How does a protein grip a helical surface where greasy leucines and isoleucines lie among charged side chains? It has to cover the former without leaving the latter buried and unpaired. Our target is the UPF0122 protein DBX62_10290 from Clostridia, or possibly one domain of it, and our binder is a nanobody.

The target sequence is: MDKRLRLGLLLDWYGALLTDRQRATLEQSLNEDCSLAEIAEREGVSRQAVRDAILRGEDQLEQYEAKLGFLARDMALIASINEMRKNSADEDMQKGLDALIERIEGNNGI

The starting nanobody is: QVQLVESGGGLVQAGGSLRLSCAASGSGFIILAMGWYRQAPGKQRELVAAISFRGRIIYADSVKGRFTLSRDNAKNTVYLQMNSLKPEDTAVYYCNVLIAGDYWGQGTQVTVSS

Predicted structure:
């Protein structure tokens, strides 16, 4: 999995556990049209300070995932559901699996 | 089995626009993420843009503000609107679908002339 994509998925799960500033810095780096220089200027800090804050935020998200495993659980559930779909043509089974996926997709994190 | 149908590449002058599309066909698969990667000659393949199953969109730094990824209501087709194209955007663009592993399109050439 691409590192930026993984970070986005971890932010979806654990962003609420970060401070508002940590979350804002990661979101700006990842999703907004902001360079490290633009973030640094906006926050009144050096580019290195922004890079260090991003690295610490990434490490914090990975620590949450190591302890809680919610992303890994999502991926394992999706893989199992896809395997069940591949092995069954039962229409009622397919509808039940669709309902499970809707619940997984609708989860907005912590 | 997932099948990917890519379209929209071609030759364009600098400053121009292109729109890529990728449709994933195949019944019953849940897509964790879908989007576009590119590979220029002599470079490694890099992420351009992707959308996760939760709807988060990720862009490479080099394309932010110029490229827009969108997904249709059925969530099996993505579009990459590429504006303000530069010669540096010249590459083969690959559709990617992440399910239990990565599935790749055959690639479409985008060439931006100066």
């Amino acid at each position: 999995m691409d590192k930026r994509l993984r970070l986005g998925l971890l932010l979806d799960w654990y962003g609420a556990l970060l401070t508002d500033r940590q979350r804002a810095t990661l979101e700006q780096s990842l999703n907004e049209d902001c360079s490290l220089a633009e973030i640094a200027e906006r926050e009144g800090v050096s580019r290195q300070a922004v890079r260090d804050a991003i690295l610490r935020g990434e490490d914090q998200l990975e620590q949450y995932e190591a302890k809680l495993g919610f992303l890994a659980r999502d991926m394992a559930l999706i893989a199992s559901i896809n395997e069940m779909r591949k092995n069954s043509a039962d229409e009622d089974m397919q509808k039940g699996l669709d309902a499970l996926i809707e619940r997984i997709e609708g989860n907005n994190g912590i | 089995q997932v099948q990917l149908v890519e379209s929209g590449g071609g030759l364009v002058q600098a400053g121009g626009s292109l729109r890529l599309s990728c449709a994933a066909s195949g019944s019953g698969f849940i897509i964790l993420a879908m989007g576009w990667y590119r590979q220029a000659p002599g470079k490694q393949r890099e992420l351009v843009a992707a959308i996760s199953f939760r709807g988060r969109i990720i862009y490479a730094d080099s394309v932010k503000g110029r490229f827009t990824l969108s997904r249709d209501n059925a969530k099996n087709t993505v579009y990459l609107q590429m504006n303000s194209l530069k010669p540096e955007d010249t590459a083969v663009y690959y559709c990617n679908v992440l399910i239990a592993g990565d599935y790749w399109g055959q690639g479409t050439q985008v060439t931006v002339s100066s």

All structures and binding effects here are computed, not measured, and may be mistaken. Numbering runs sequentially along each chain, without an antibody scheme. Edited residues always belong to the binder, and the residues they touch belong to the target.

We begin in CDR2 with Ser52 to Thr. The serine only grazes the target's Leu5, Leu9 and Asp12. Once this edit is introduced, the predicted interaction strengthens. Threonine rests against Leu9 and hydrogen-bonds to Asp12, so its methyl and hydroxyl probably suit this mixed patch. This becomes the working design.

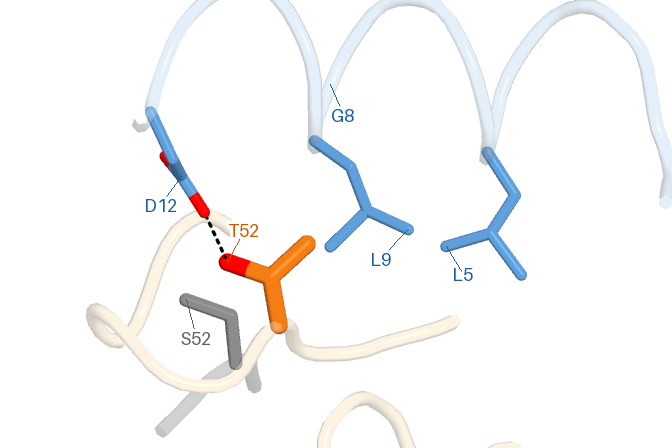
Ser52 to Thr near target Leu9 and Asp12, with the old side chain gray, the new one orange and target residues blue. In every panel, a dashed line is a polar contact in that particular model; only those that persist from model to model count as bonds in the text.

Next come Gly28 to Lys, Arg56 to Lys and Ala100 to Leu. The glycine's backbone hydrogen-bonds to target Arg85, and the alanine touches Ala79. The arginine forms salt bridges with Asp12 and Glu27 and a hydrogen bond to the Gly8 backbone. Predicted affinity after these edits stands far below that of the working design. The pose shifts, Lys28 meets Lys86, Leu100 finds no steady partner, and Lys56 merely touches Asp12. Lysine may be unable to reproduce arginine's network, though the other edits could share the blame.

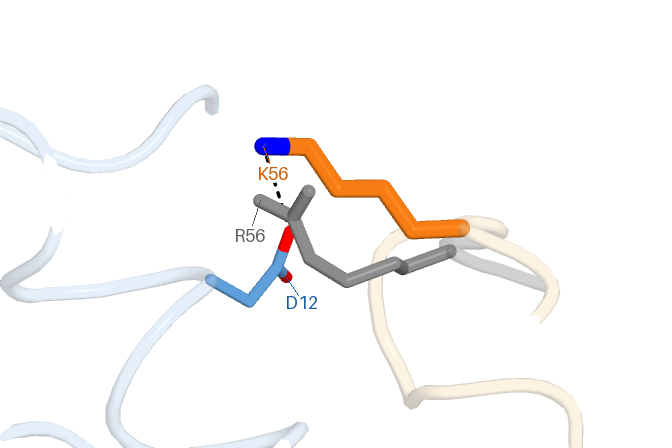
Arg56 to Lys beside target Asp12, with the old binder laid onto the new pose.

Now take Gly28 to Arg, Ile30 to Leu and Ile57 to Leu. In CDR1, Ile30 lies against target Ile78, Asn82 and Ile101, with a backbone hydrogen bond to Asn82. Ile57 skims the target's Leu30 and Asn31. With these edits, the binder is expected to bind much as before. Arg28 forms a salt bridge with Glu105, the binder's Leu30 reaches Ile104, and Leu57 remains peripheral. The backbone bonds to Arg85 and Asn82 disappear, so gains and losses may cancel. The working design stays.

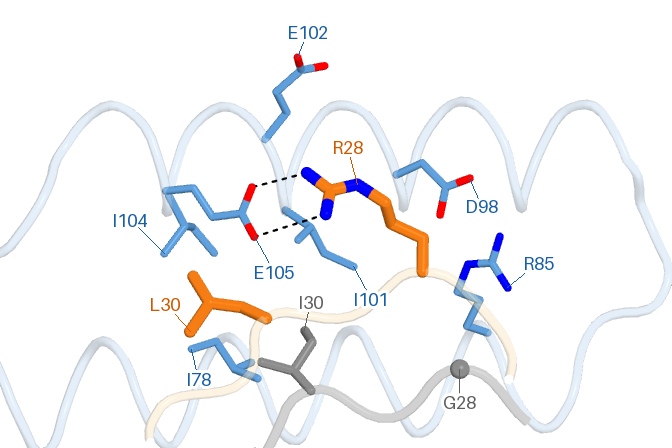
Ile30 to Leu and Gly28 to Arg near target Ile78, Arg85, Ile101, Ile104 and Glu105.

In CDR3 we try Ala100 to Asp, at the contact with target Ala79. If tested, it should come out about level with the working design. The aspartate only brushes Ala79, which suggests that this contact contributes little. We keep alanine.

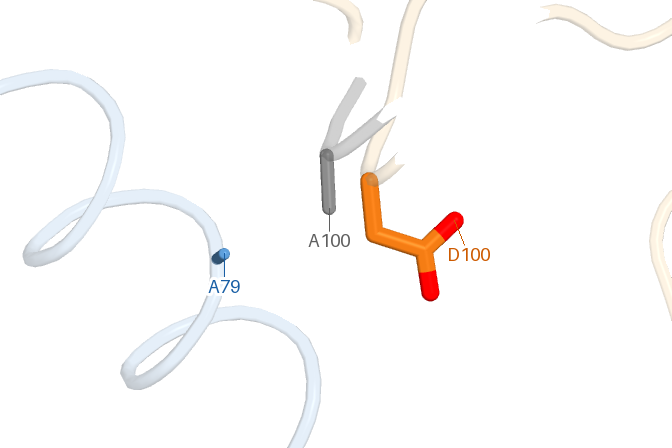
Ala100 to Asp beside target Ala79.

The next trial combines Gly28 to Ser, Arg56 to Phe and Ile99 to Leu. Gly28 bonds to target Arg85, Arg56 pairs with Asp12 and Glu27, and Ile99 grazes Asn82. Once these edits are introduced, the modelled interaction weakens. Ser28 and Leu99 make only glancing contacts. Phenylalanine covers much of the arginine's patch, including Gly8 and Leu11, but cannot form salt bridges, a likely cost.

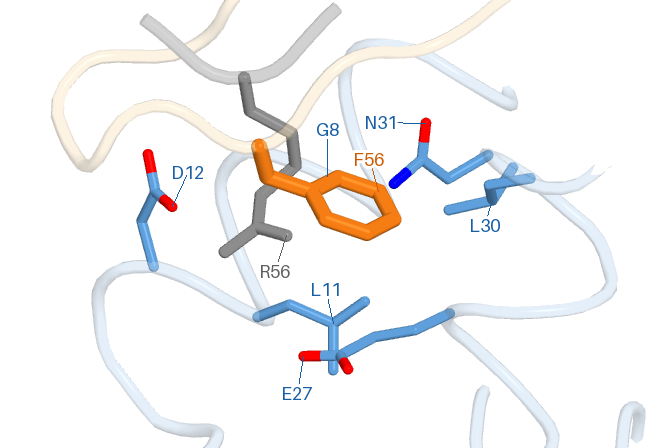
Arg56 to Phe among target Gly8, Leu11, Asp12 and Glu27.

Within CDR2 we make Phe53 to Leu, Ile57 to Arg and Tyr59 to Trp. Phe53 leans on target Glu105, Ile57 is peripheral, and the Tyr59 backbone hydrogen-bonds to Arg4 and the target's Leu30. Computed affinity after these edits falls below that of the working design. Leu53 still touches Glu105, and the Arg57 backbone bonds to Asn31. Trp59 keeps the bond to Arg4 but loses the other, which may contribute.

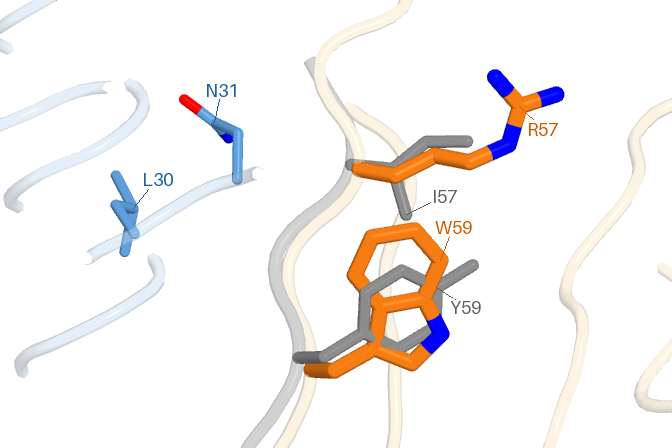
Tyr59 to Trp and Ile57 to Arg beside target Leu30 and Asn31.

Consider Ile30 to Leu with Phe53 to Ser. The isoleucine sits against target Ile78, Asn82 and Ile101, and the phenylalanine against Glu105. With this pair, the binder is predicted to bind less avidly. The leucine touches Ile101 and Glu105 but gives up Ile78 and Asn82, while the serine has no steady contact. Thinner coverage of the target is a plausible cause.

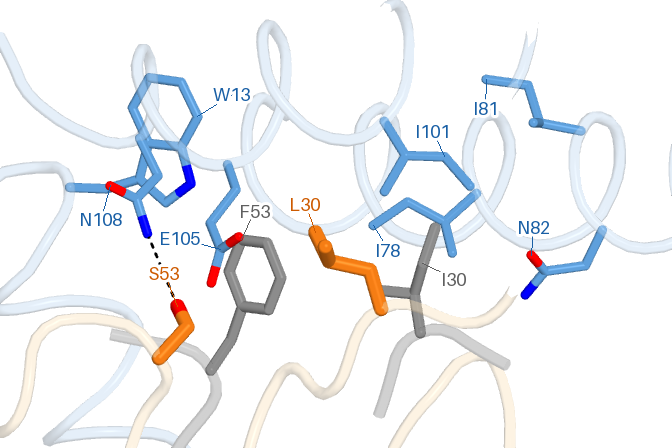
Ile30 to Leu and Phe53 to Ser near target Ile78, Asn82, Ile101 and Glu105.

Then come Thr52 to Lys, Phe53 to Leu and Arg56 to Asp. Thr52 and Arg56 both engage target Asp12, and Phe53 touches Glu105. If tested, this variant should finish far behind the working design. It yields no reliable placement on the target, so we cannot read its contacts. Chemically, Asp56 could repel Asp12 and Glu27, and lysine could crowd the threonine's niche.

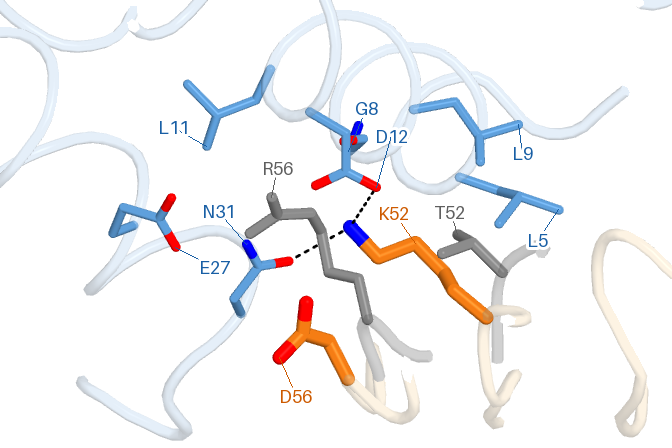
Thr52 to Lys and Arg56 to Asp, drawn with target Leu9, Asp12 and Glu27.

We now combine Gly28 to Arg, Ile30 to Leu and Phe53 to Ser. The old residues touch target Arg85, the patch around Ile78 and Ile101, and Glu105, respectively. Once all three are introduced, the predicted interaction strengthens. Arg28 lies along Asp98, Ile101 and Glu102 and forms a salt bridge with Glu105. The binder's Leu30 nestles among Ile78, Ile81, Ile101 and Ile104, keeping the backbone bond to Asn82, while Ser53 just brushes Asn108.

Only Arg28 separates this from the earlier Leu30 and Ser53 pair, so it makes the difference here. Yet Arg28 and Leu30 brought no gain alongside Phe53 and Leu57; perhaps the small serine lets them settle. All three edits enter the working design.

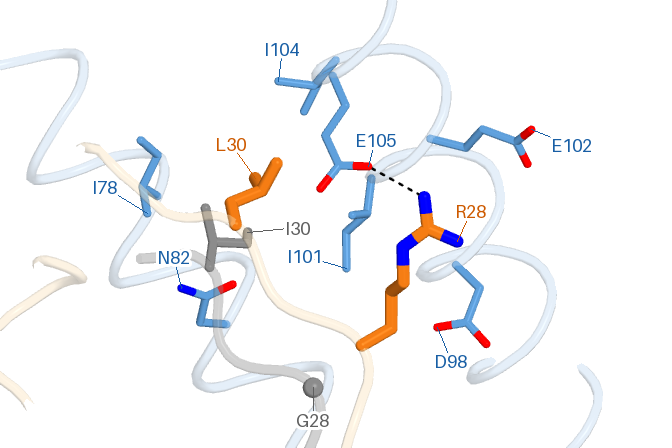
Ile30 to Leu and Gly28 to Arg near target Ile78, Asn82, Asp98, Ile101, Ile104 and Glu105.

From here we try Arg28 to Met and Arg56 to Leu. One arginine pairs with target Glu105, the other with Asp12 and Glu27. Predicted affinity after these edits stands below that of the working design. Met28 has no steady partner, and Leu56 touches Gly8, Leu11 and Glu27 without salt bridges. Hydrophobic bulk seems a poor substitute for charge near these acids.

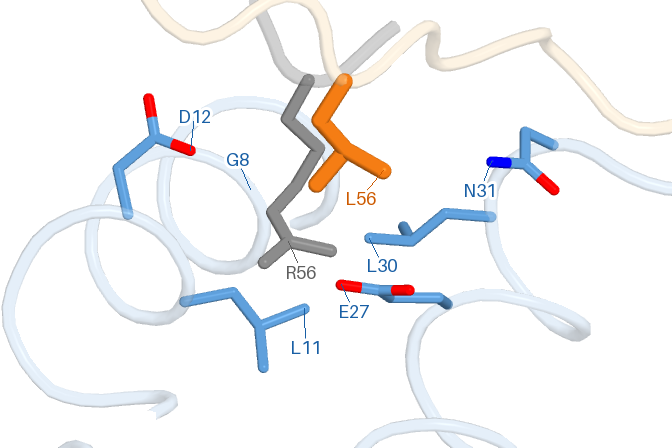
Arg56 to Leu near target Gly8, Leu11, Asp12 and Glu27.

Next are Arg28 to Tyr, Arg54 to Lys and Ile58 to Asn. Arg28 holds target Glu105, Arg54 bonds to the backbones of Asp12 and Asn108, and Ile58 lies on Arg4, Leu5 and the target's Leu30. With these edits, the binder is expected to bind far less avidly. Tyr28 makes no lasting contact, Lys54 keeps only the Asp12 hydrogen bond, and Asn58 scarcely reaches its patch. Losses of charge pairing and nonpolar contact probably add up.

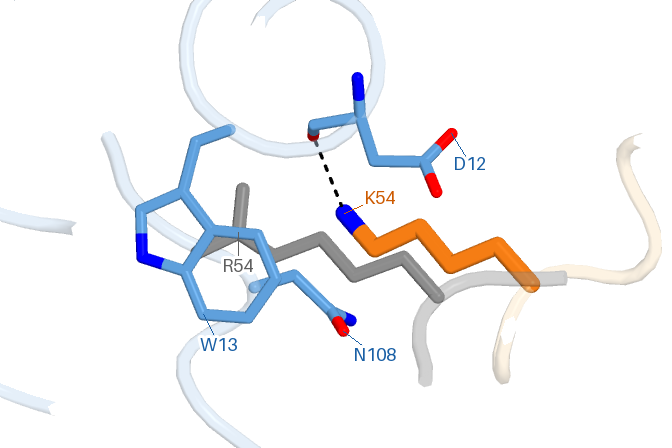
Arg54 to Lys near target Asp12, Trp13 and Asn108.

Now take Ile58 to Arg and Leu98 to Phe. The isoleucine covers that same patch, while the CDR3 leucine skims target Met1, Leu5 and Leu9. If tested, this pair should land far behind the working design. Arg58 gains a salt bridge to Asp2 but sits near the positive Arg4, and Phe98 meets Met1 and Met75. The pose shifts, and CDR1 loses contacts with Ile78, Ile81 and Asn82. Repulsion, extra bulk or both may be responsible.

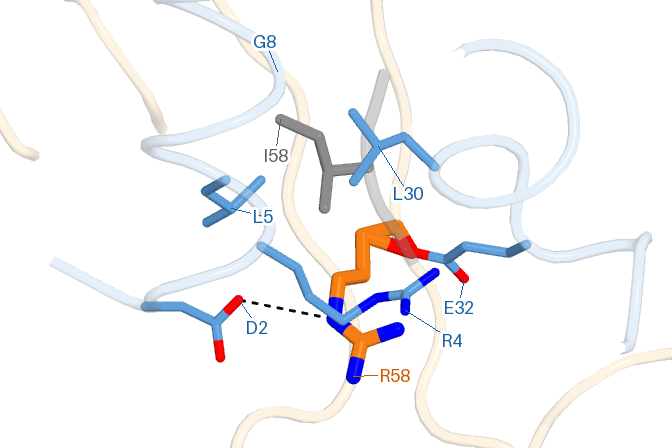
Ile58 to Arg near target Asp2, Arg4, Leu5 and Leu30.

Back in CDR1 we make Arg28 to Lys and Leu30 to Pro. The arginine pairs with target Glu105, and the leucine fills the isoleucine cluster while bonding to Asn82. Once these edits are introduced, the computed interaction weakens. Lys28 pairs with Glu102 instead, and Pro30 loses Ile81, Ile104 and the backbone bond. Proline is shorter and lacks an amide hydrogen, which could explain those losses.

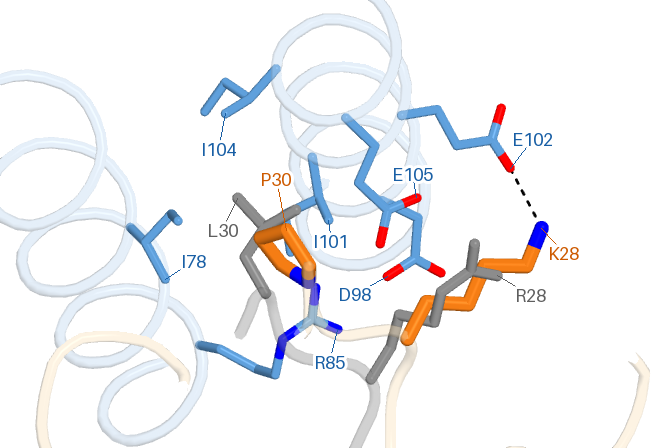
Leu30 to Pro and Arg28 to Lys near target Ile78, Ile101, Glu102, Ile104 and Glu105.

In the same loop we try Phe29 to Leu and Ala33 to Ile. Phe29 grazes target Asn82, Ile101 and Glu105, and Ala33 touches Leu5. Modelled affinity after these edits stands below that of the working design. Leu29 rests on Asn82, and Ile33 still meets Leu5. The contacts do not clearly explain the drop.

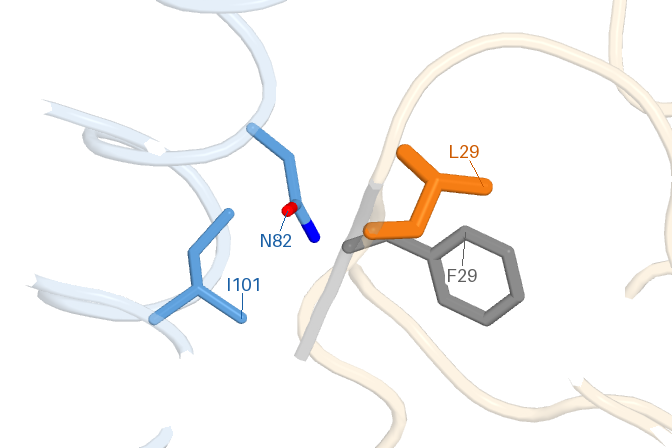
Phe29 to Leu near target Asn82 and Ile101.

Consider Leu30 to Asn with Arg56 to Ser. The leucine occupies the target's isoleucine cluster, and the arginine spans Asp12 and Glu27. With this pair, the binder is predicted to bind far less avidly. Asn30 leaves the cluster for Glu102 and Glu105, Ser56 offers just a hydrogen bond to Asp12, and the binder's Arg28 loses its salt bridge. Two anchors appear to fail together.

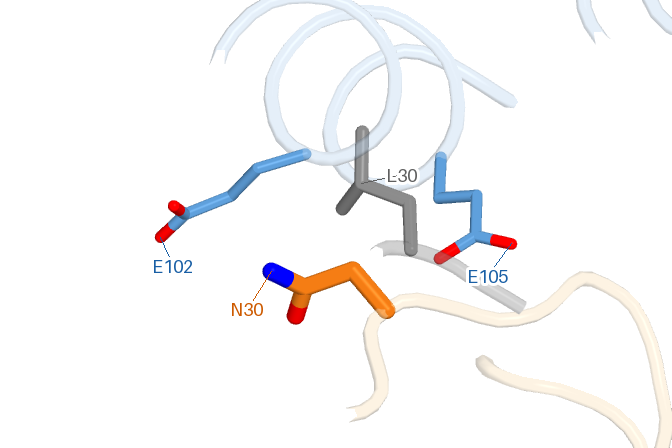
Leu30 to Asn near target Glu102 and Glu105, with the old binder laid onto the new pose.

We turn to Met34 to Arg in CDR1 and Ile99 to Thr in CDR3. Met34 has no steady contact, and Ile99 brushes target Ile78 and Asn82. If tested, this pair should come out ahead of the working design. Arg34 also stays off the target, and Thr99 only grazes Met75, Ile78 and Asn82. The contacts leave the gain unexplained, although an indirect effect on the loops is possible. Both edits are kept.

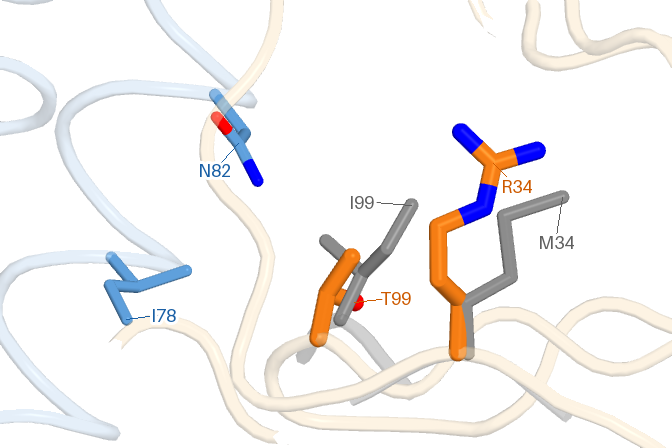
Ile99 to Thr and Met34 to Arg, drawn with target Ile78 and Asn82.

That design is the best overall, predicted to bind far better than the start through a confidently modelled interface. It carries Arg28, Leu30, Arg34, Thr52, Ser53 and Thr99.

Its sequence is: QVQLVESGGGLVQAGGSLRLSCAASGSRFLILARGWYRQAPGKQRELVAAITSRGRIIYADSVKGRFTLSRDNAKNTVYLQMNSLKPEDTAVYYCNVLTAGDYWGQGTQVTVSS

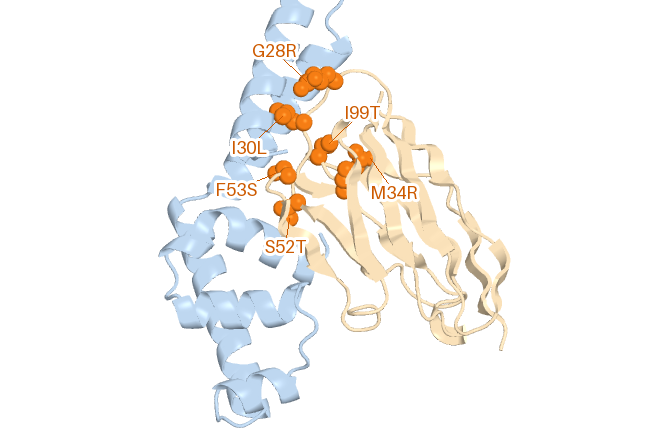
The final complex, with the target pale blue, the binder pale orange and side chains that differ from the start as orange spheres.

So what does this target want? The predictions favor nonpolar anchors flanked by arginines. In CDR1, that means leucine at binder position 30 for the target's isoleucine cluster, and arginine at 28 for Glu105, accompanied by serine at 53. In CDR2, they favor threonine at 52 for target Leu9 and Asp12, arginine at 56 for Asp12 and Glu27, and isoleucine at 58 against Leu5.

They argue against replacing Arg56, even with lysine, against proline or asparagine at 30, and against polar or positive side chains at 58, beside the target's Arg4. Most of those edits come in groups, so each individual lesson remains an inference.